The starting design is a nanobody that lies across the β-strands of an OmpR/PhoB-type domain-containing protein from Yersinia. Nothing here is measured in a laboratory: the structures are predicted, and each effect is judged by computation.

Target: MILTKNSEVFVYLISDDIYVHISHGVMIRTYTTRRFKNYTIDTVILGTGTLMRLLTYLLEHANKDVIYYPDIMSSVWDNNGLVSSYKRLSQVIIELKSKLVEIGLPANFIQIIRGQGYRIEEKMIKPLSFRKEKCELREVCVDPTPSSYFN

Starting nanobody: QVQLVESGGGLVQAGDSLRLSCAASGRLDINDLMGWFRQALGKEREFVAVIFFVGGLPYYTDSVKGRFTISRDNAKNTVYLQMNSLKPEDTAVYYCARTNLLLGLSISSPGEYYYWGQGTQVTVSS

Backbone model:
Amino acid sequence: MILTKNSEVFVYLISDDIYVHISHGVMIRTYTTRRFKNYTIDTVILGTGTLMRLLTYLLEHANKDVIYYPDIMSSVWDNNGLVSSYKRLSQVIIELKSKLVEIGLPANFIQIIRGQGYRIEEKMIKPLSFRKEKCELREVCVDPTPSSYFN
Amino acid sequence: QVQLVESGGGLVQAGDSLRLSCAASGRLDINDLMGWFRQALGKEREFVAVIFFVGGLPYYTDSVKGRFTISRDNAKNTVYLQMNSLKPEDTAVYYCARTNLLLGLSISSPGEYYYWGQGTQVTVSS
């Protein structure tokens, strides 16, 4: 995964049917009947604060064997001018797990790696981001669909 | 065969409003993204707005936030761009575009979009 600061991820798509809309503070899932006119939407509100920051940090690092406690606390709390602790992380993780179950993810989506951190039971997590000028100058802009194949 | 047909462009005065429409033909996909790009004379095509089919949530480039509203009529498979408080800087050819989320794309990159309309001219005189 290649990161550019100005092309930060703004949506995660989990398992092709759960959309994590970061700036809107919500997760949305559809239960389809294959017709656009006849679908049901579930919406779970996370807000745009610590809960969403924790979720997006975990999703960003879902390919890792372990997402370590110190790295999580630094990124989600310390670097945002907040005080971190094991207790605060544990409390927010419990709330996050509840929200993930509510939108239909399994209870073990976030797995505890005892004494070290968490692991995400990765399925298919697709980030959507904005393009940046540096991205166009880098190898990340060698996606499989060059502009010459569109239109 | 998917086709996108834009309409609603024209010549207006600064401060006026216009509404662009983009009618899509072909199979609808719940995972599709549709939106708008624009290209001013001598400049590269730039992202304006996109809307997700699921949840109808919109995203905008900074220069149009608060002035433009993207919306969708799922029954008509049509996307709209309501452009209020138009400025001369908004003068451009506006293109409707469509892509599929399954590719995990950068949404502001024109090269990520499979389908394009022919464009509709918007001209804002001061």

Residues are numbered sequentially, not by an antibody scheme. In the binder's CDR2 loop, Phe52 and Tyr59 cover target Phe10, Val11 and His21. In CDR3, Ile107 rests on target Phe10, Leu128 and Phe130 and pairs its backbone with that of Ser129. CDR1 reaches target Tyr19 and Thr30. Each variant is made from the best design so far, called the parent.

## Variant 1: L105M, Y114V

The L105M and Y114V pair is flagged as possibly neutral for predicted affinity. Leu105 only grazes the target, whereas Met105, in a shifted pose, forms a backbone hydrogen bond with target Ser129. Val114 gives up the tyrosine's faint contact with target Phe150. Neither substitution is kept.

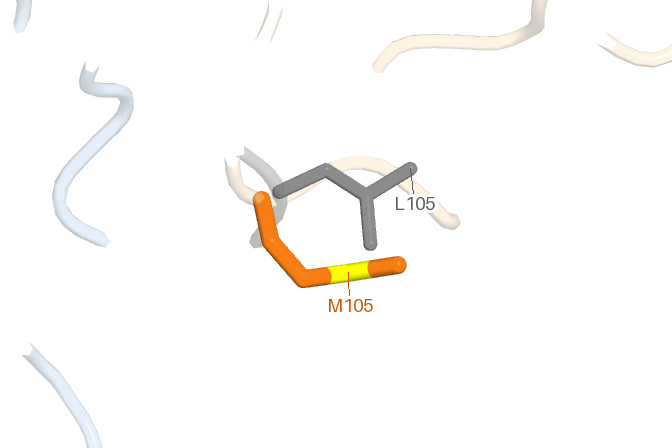
L105M is shown with the old side chain gray and the new orange, while target residues, blue in other close-ups, are too distant to appear. Throughout, dashed lines are the polar contacts of just the one model drawn; the text goes by what most predictions agree on, which may be fewer bonds.

## Variant 2: L57I, L101V

According to the prediction, the L57I/L101V variant binds better than the parent. Ile57 keeps the leucine's partners, target His21, His24 and Ile28. Val101 stays on target Tyr19 and adds Leu128, while the pose shifts and binder Ile30 leaves target Thr30. The β-branched side chains may fit this surface more snugly, though their contributions cannot be separated. Both are carried forward.

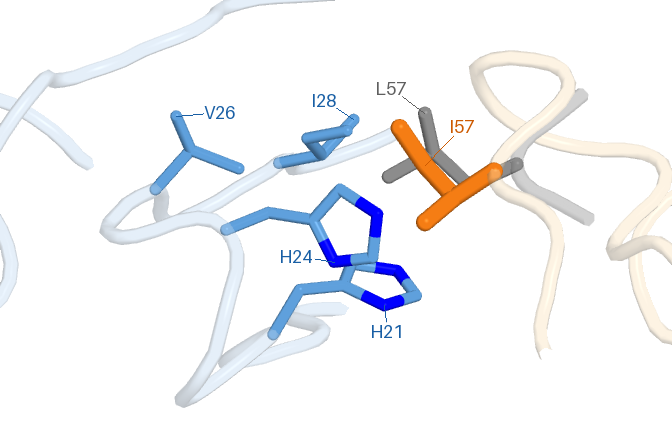
L57I is shown beside target His21, His24, Val26 and Ile28.

## Variant 3: V54S, Y59S

Against the parent, V54S with Y59S is predicted to bind far more weakly. Val54 normally covers target Tyr19, Ile28 and Thr30, while Tyr59 lies against target Phe10, Val11, His21 and His24 and hydrogen-bonds to His21. The variant cannot be placed reliably, plausibly because small, polar serines leave these surfaces uncovered. The parent stands.

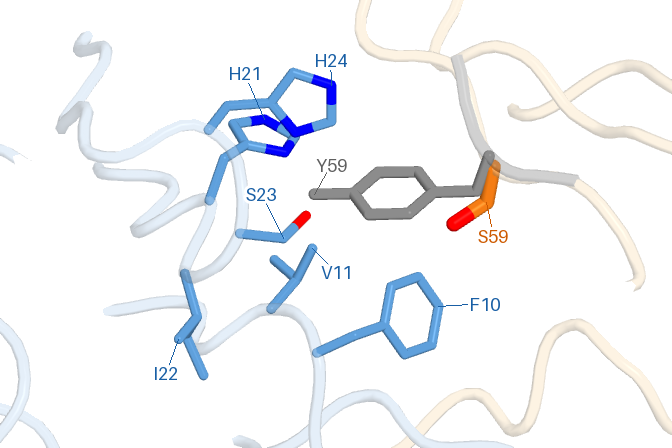
Y59S is laid onto the parent's pose near target Phe10, Val11, His21 and His24.

## Variant 4: I57E, Y59F, V101F, I107T

Per the model, combining I57E, Y59F, V101F and I107T probably impairs recognition severely. The binder adopts a different pose. Glu57 has no lasting partner, and Phe59, lacking the tyrosine hydroxyl, leaves the target histidines for Thr32 and Tyr39. Phe101 spreads from target Tyr19 to Ile28, Thr30 and Ile41, and Thr107 pairs with target Tyr39 instead of Ser129. No single substitution can be blamed, and all are dropped.

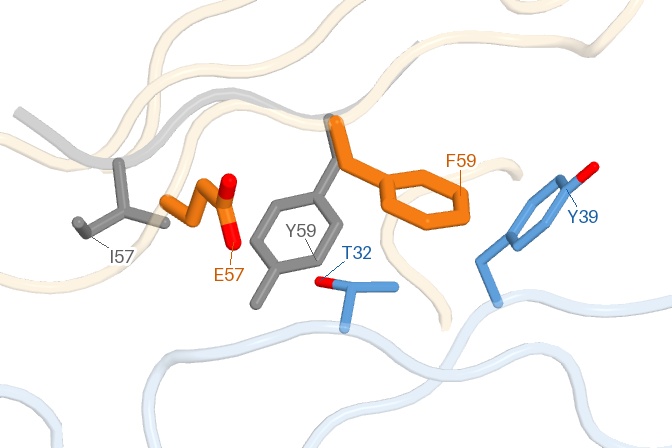
Y59F and I57E are shown with target Thr32 and Tyr39, the parent laid onto the new pose.

## Variant 5: I30V, F52L

With I30V and F52L in place, the modelled binder appears to underperform the parent. Val30 keeps target Tyr39 and adds Thr30. Phe52 spans target Phe10, Val11, Tyr19, His21 and Leu128, but Leu52 holds only Tyr19. Loss of the broad aromatic ring is the likelier cause, and the parent is retained.

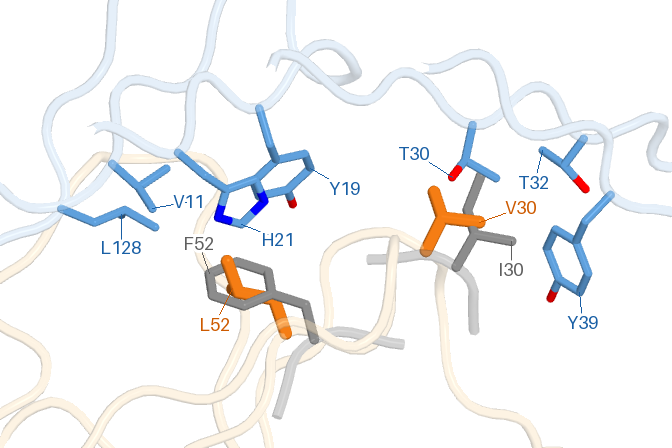
F52L and I30V are shown among target Val11, Tyr19, His21, Thr30, Tyr39 and Leu128.

## Variant 6: I57F, Y59F

The I57F and Y59F pair is flagged for a possible large loss of predicted affinity. The parent's Ile57 and Tyr59 share target His21 and His24, but the variant finds no dependable pose. A ring at position 57 may crowd this site, and Phe59 cannot make a side-chain hydrogen bond to the histidines. Either could be responsible, and neither is kept.

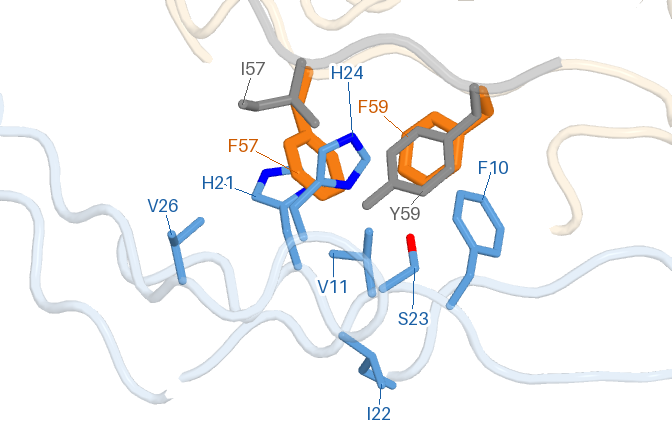
Y59F and I57F are laid onto the parent's pose near target Phe10, Val11, His21 and His24.

## Variant 7: L28D, I30V, L105F, S108D

According to the prediction, the L28D/I30V/L105F/S108D variant binds about as well as the parent. In a shifted pose, Asp28 loses a glancing contact with target Tyr39, Val30 adds target Thr30 and Thr32, and Phe105 leans on target Lys126. Asp108 preserves the serine's contacts with target Phe130 and Arg131. The extra contacts bring no net benefit, so the parent stays.

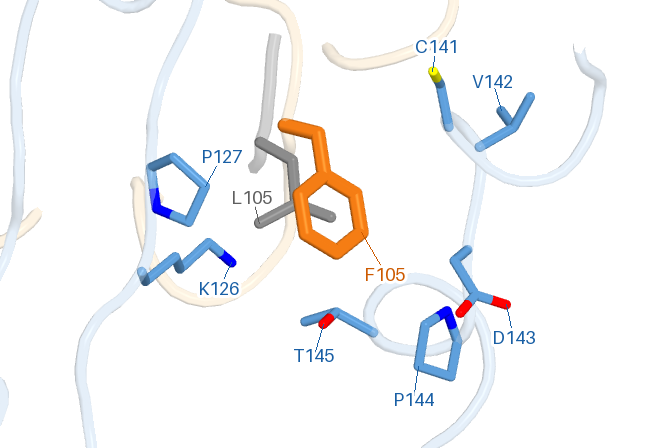
L105F is shown with target Lys126, Pro127 and Cys141 through Thr145.

## Variant 8: G104V, S106V

Compared with the parent, G104V with S106V is predicted to bind more strongly. Val104, like the glycine, only brushes target Leu128. Val106 trades a hydrogen bond to the backbone of target Ser129 for packing against Arg131, whose long side chain offers nonpolar surface. Binder Val101 loses target Leu128. The new valines may also stiffen CDR3 in an extended shape, and both are carried forward.

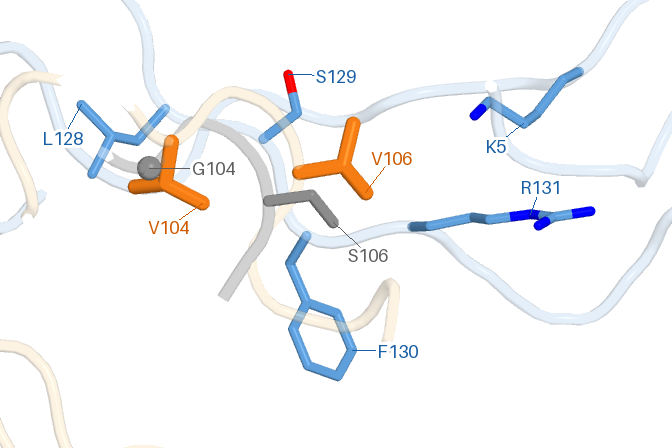
S106V and G104V are shown beside target Leu128 through Arg131.

## Variant 9: F52L, Y114T

Per the model, F52L with Y114T probably impairs recognition greatly. As the pose shifts, Leu52 retains target Tyr19 and His21 but loses Phe10, Val11 and Leu128. Thr114 gives up the tyrosine's contact with target Tyr149. This repeated setback with Leu52 suggests that the ring matters, although the substitution is not isolated. Both are discarded.

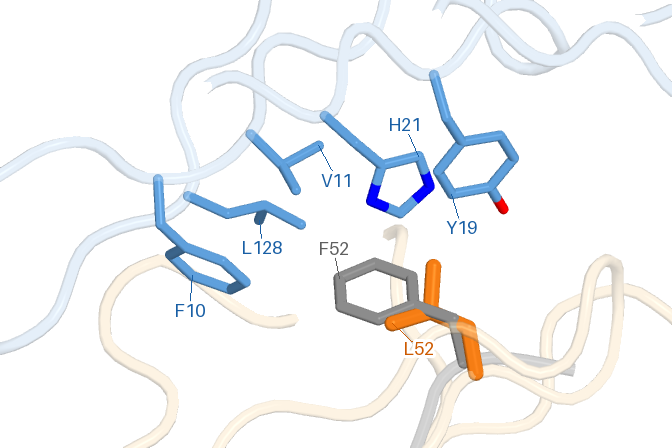
F52L is shown against target Phe10, Val11, Tyr19, His21 and Leu128.

## Variant 10: I30P, N31G, E112D, Y114D

With I30P, N31G, E112D and Y114D in place, the binder is predicted to outbind the parent. Pro30 keeps target Tyr39 but loses Thr32, and Gly31 forfeits a hydrogen bond to target Tyr19. Position 112 remains without a steady partner, and Asp114 releases target Tyr149. Elsewhere, Val101 gains target Leu13, and Phe53 stops packing against target Tyr39. These contacts do not readily explain the gain, though proline and glycine may reshape CDR1 favorably. All four substitutions are carried forward.

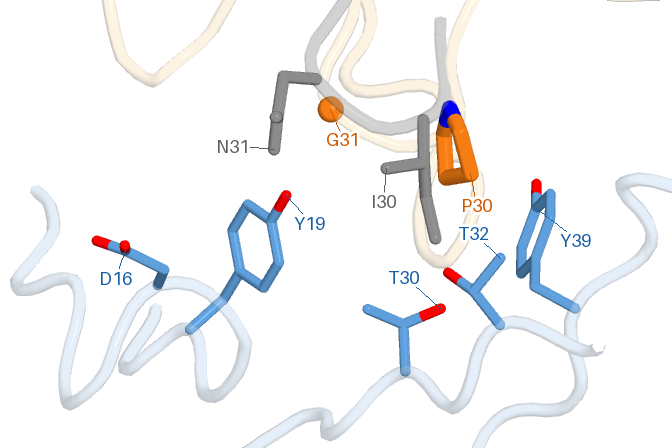
I30P and N31G are shown near target Asp16, Tyr19, Thr30, Thr32 and Tyr39.

## Variant 11: F53Y, I57V, Y59E, L105Y

The combination of F53Y, I57V, Y59E and L105Y is flagged for a possible steep fall in predicted affinity. Tyr53 rests on target Tyr39 and Tyr105 on target Lys126, but the shorter Val57 no longer reaches target Ile28. Glu59 retains only target Phe10, losing Val11 and the packing and hydrogen bonds with His21 and His24. Erosion of this CDR2 patch is the likely cause, and the parent stands.

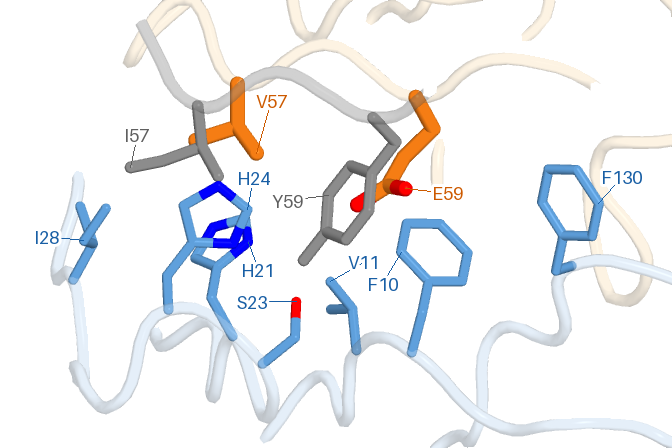
Y59E and I57V are shown with target Phe10, Val11, His21, His24 and Ile28.

## Variant 12: G55A, I107V

According to the prediction, the G55A/I107V variant binds much as the parent does. Ala55 firms up a marginal contact with target Ile28. Val107 preserves the packing against target Phe10 and Phe130 and the backbone bond to Ser129, suggesting that a smaller hydrophobic group suffices. Contacts elsewhere are both gained and lost, and the parent is retained.

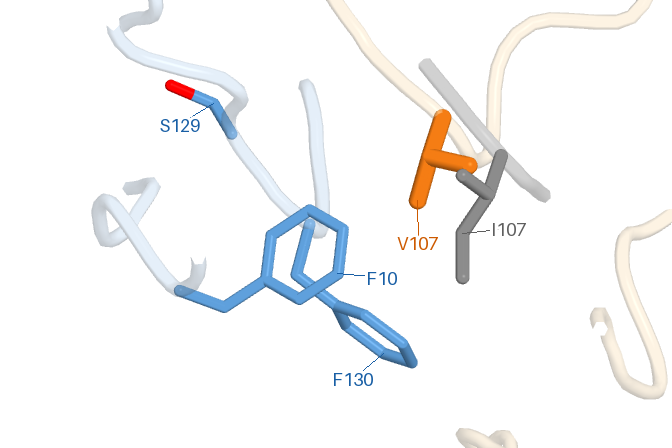
I107V is shown beside target Phe10, Ser129 and Phe130.

## Variant 13: G31L, G55F, L102S, L105D

Relative to the parent, G31L/G55F/L102S/L105D is computed to bind far more weakly. Leu31 and Phe55 both press on target Tyr19, and Phe55 also covers target Ile28 and Thr30. Their bulk may displace established contacts, since Val54 loses target Tyr19 and Thr30, and Phe52 loses target His21. Ser102 gives up packing against target Asp16. A new salt bridge from Asp105 to target Lys126 does not rescue the set, which is dropped.

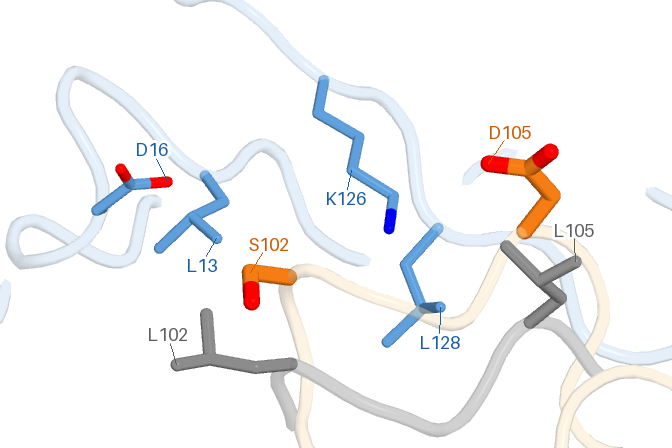
L105D and L102S are shown with target Leu13, Asp16, Lys126 and Leu128.

## Variant 14: P30Y, V54I, I57K, P58I

Per the model, combining P30Y, V54I, I57K and P58I probably weakens recognition sharply. In the parent, Pro30 meets target Tyr39, Val54 and Ile57 share target Ile28, and Pro58 skims target His24. No trustworthy pose emerges, so the cause is uncertain, but added bulk and a charge at position 57 could disrupt this packing. None is kept.

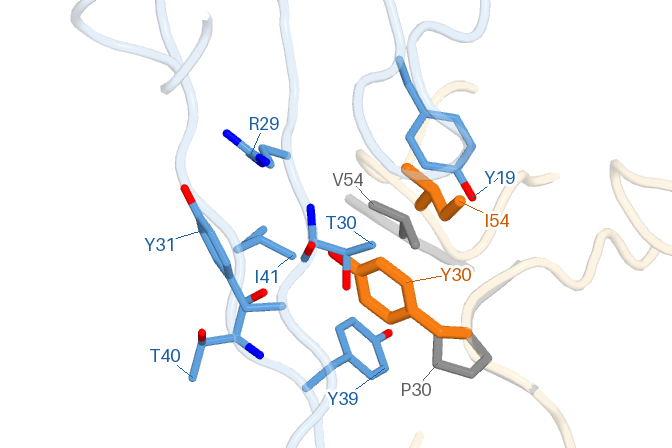
P30Y and V54I are laid onto the parent's pose near target Tyr19, Thr30, Tyr39 and Ile41.

## Variant 15: G31S, I107T

With G31S and I107T in place, the modelled binder appears to fall short of the parent. Ser31, like glycine, hardly meets target Tyr19. Thr107 keeps the isoleucine's contacts but brings a hydroxyl near target Phe10 and Phe130, where burying it may be costly. Binder Val101 and Leu102 also lose their backbone hydrogen bonds to target Lys126. The parent is retained.

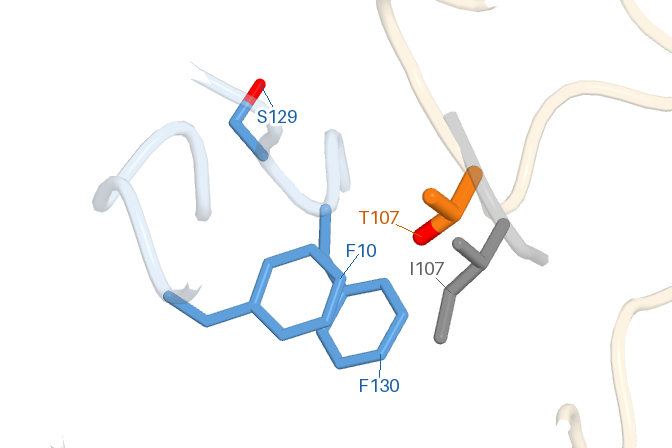
I107T is shown beside target Phe10, Ser129 and Phe130.

## What the target favors

The best design is variant 10, predicted to bind far better than the start. It carries I30P, N31G, L57I, L101V, G104V, S106V, E112D and Y114D.

Final nanobody: QVQLVESGGGLVQAGDSLRLSCAASGRLDPGDLMGWFRQALGKEREFVAVIFFVGGIPYYTDSVKGRFTISRDNAKNTVYLQMNSLKPEDTAVYYCARTNVLLVLVISSPGDYDYWGQGTQVTVSS

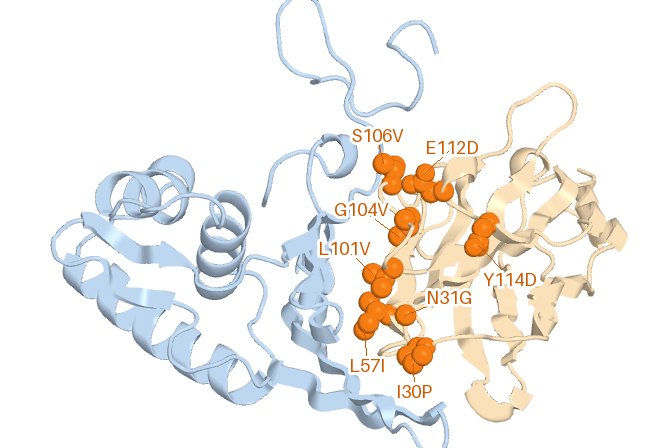
The final complex shows the target in pale blue, the binder in pale orange and the substituted side chains as orange spheres.

The predictions favor an aromatic core in CDR2: Phe52 spanning target Phe10, Val11, Tyr19, His21 and Leu128, and Tyr59 offering both a ring and hydrogen bonds to target His21 and His24. Around this core they favor compact, branched hydrophobic residues, with Val54 and Ile57 on target Ile28 and Val101 on target Leu13 and Tyr19.

In CDR3, they favor backbone hydrogen bonds to target Lys126, Ser129 and Phe130, supported by Val104 and Val106, with isoleucine or valine at binder position 107 against the target phenylalanines. Binder positions 105 and 114 appear more permissive, and CDR1 accommodates Pro30 and Gly31.

Although the substitutions are all judged in combination, the predictions argue against replacing the CDR2 core aromatics, putting charge or a ring at position 57, crowding target Tyr19 from positions 31 and 55, or making position 107 polar. New peripheral contacts do not appear to compensate for a disturbed core.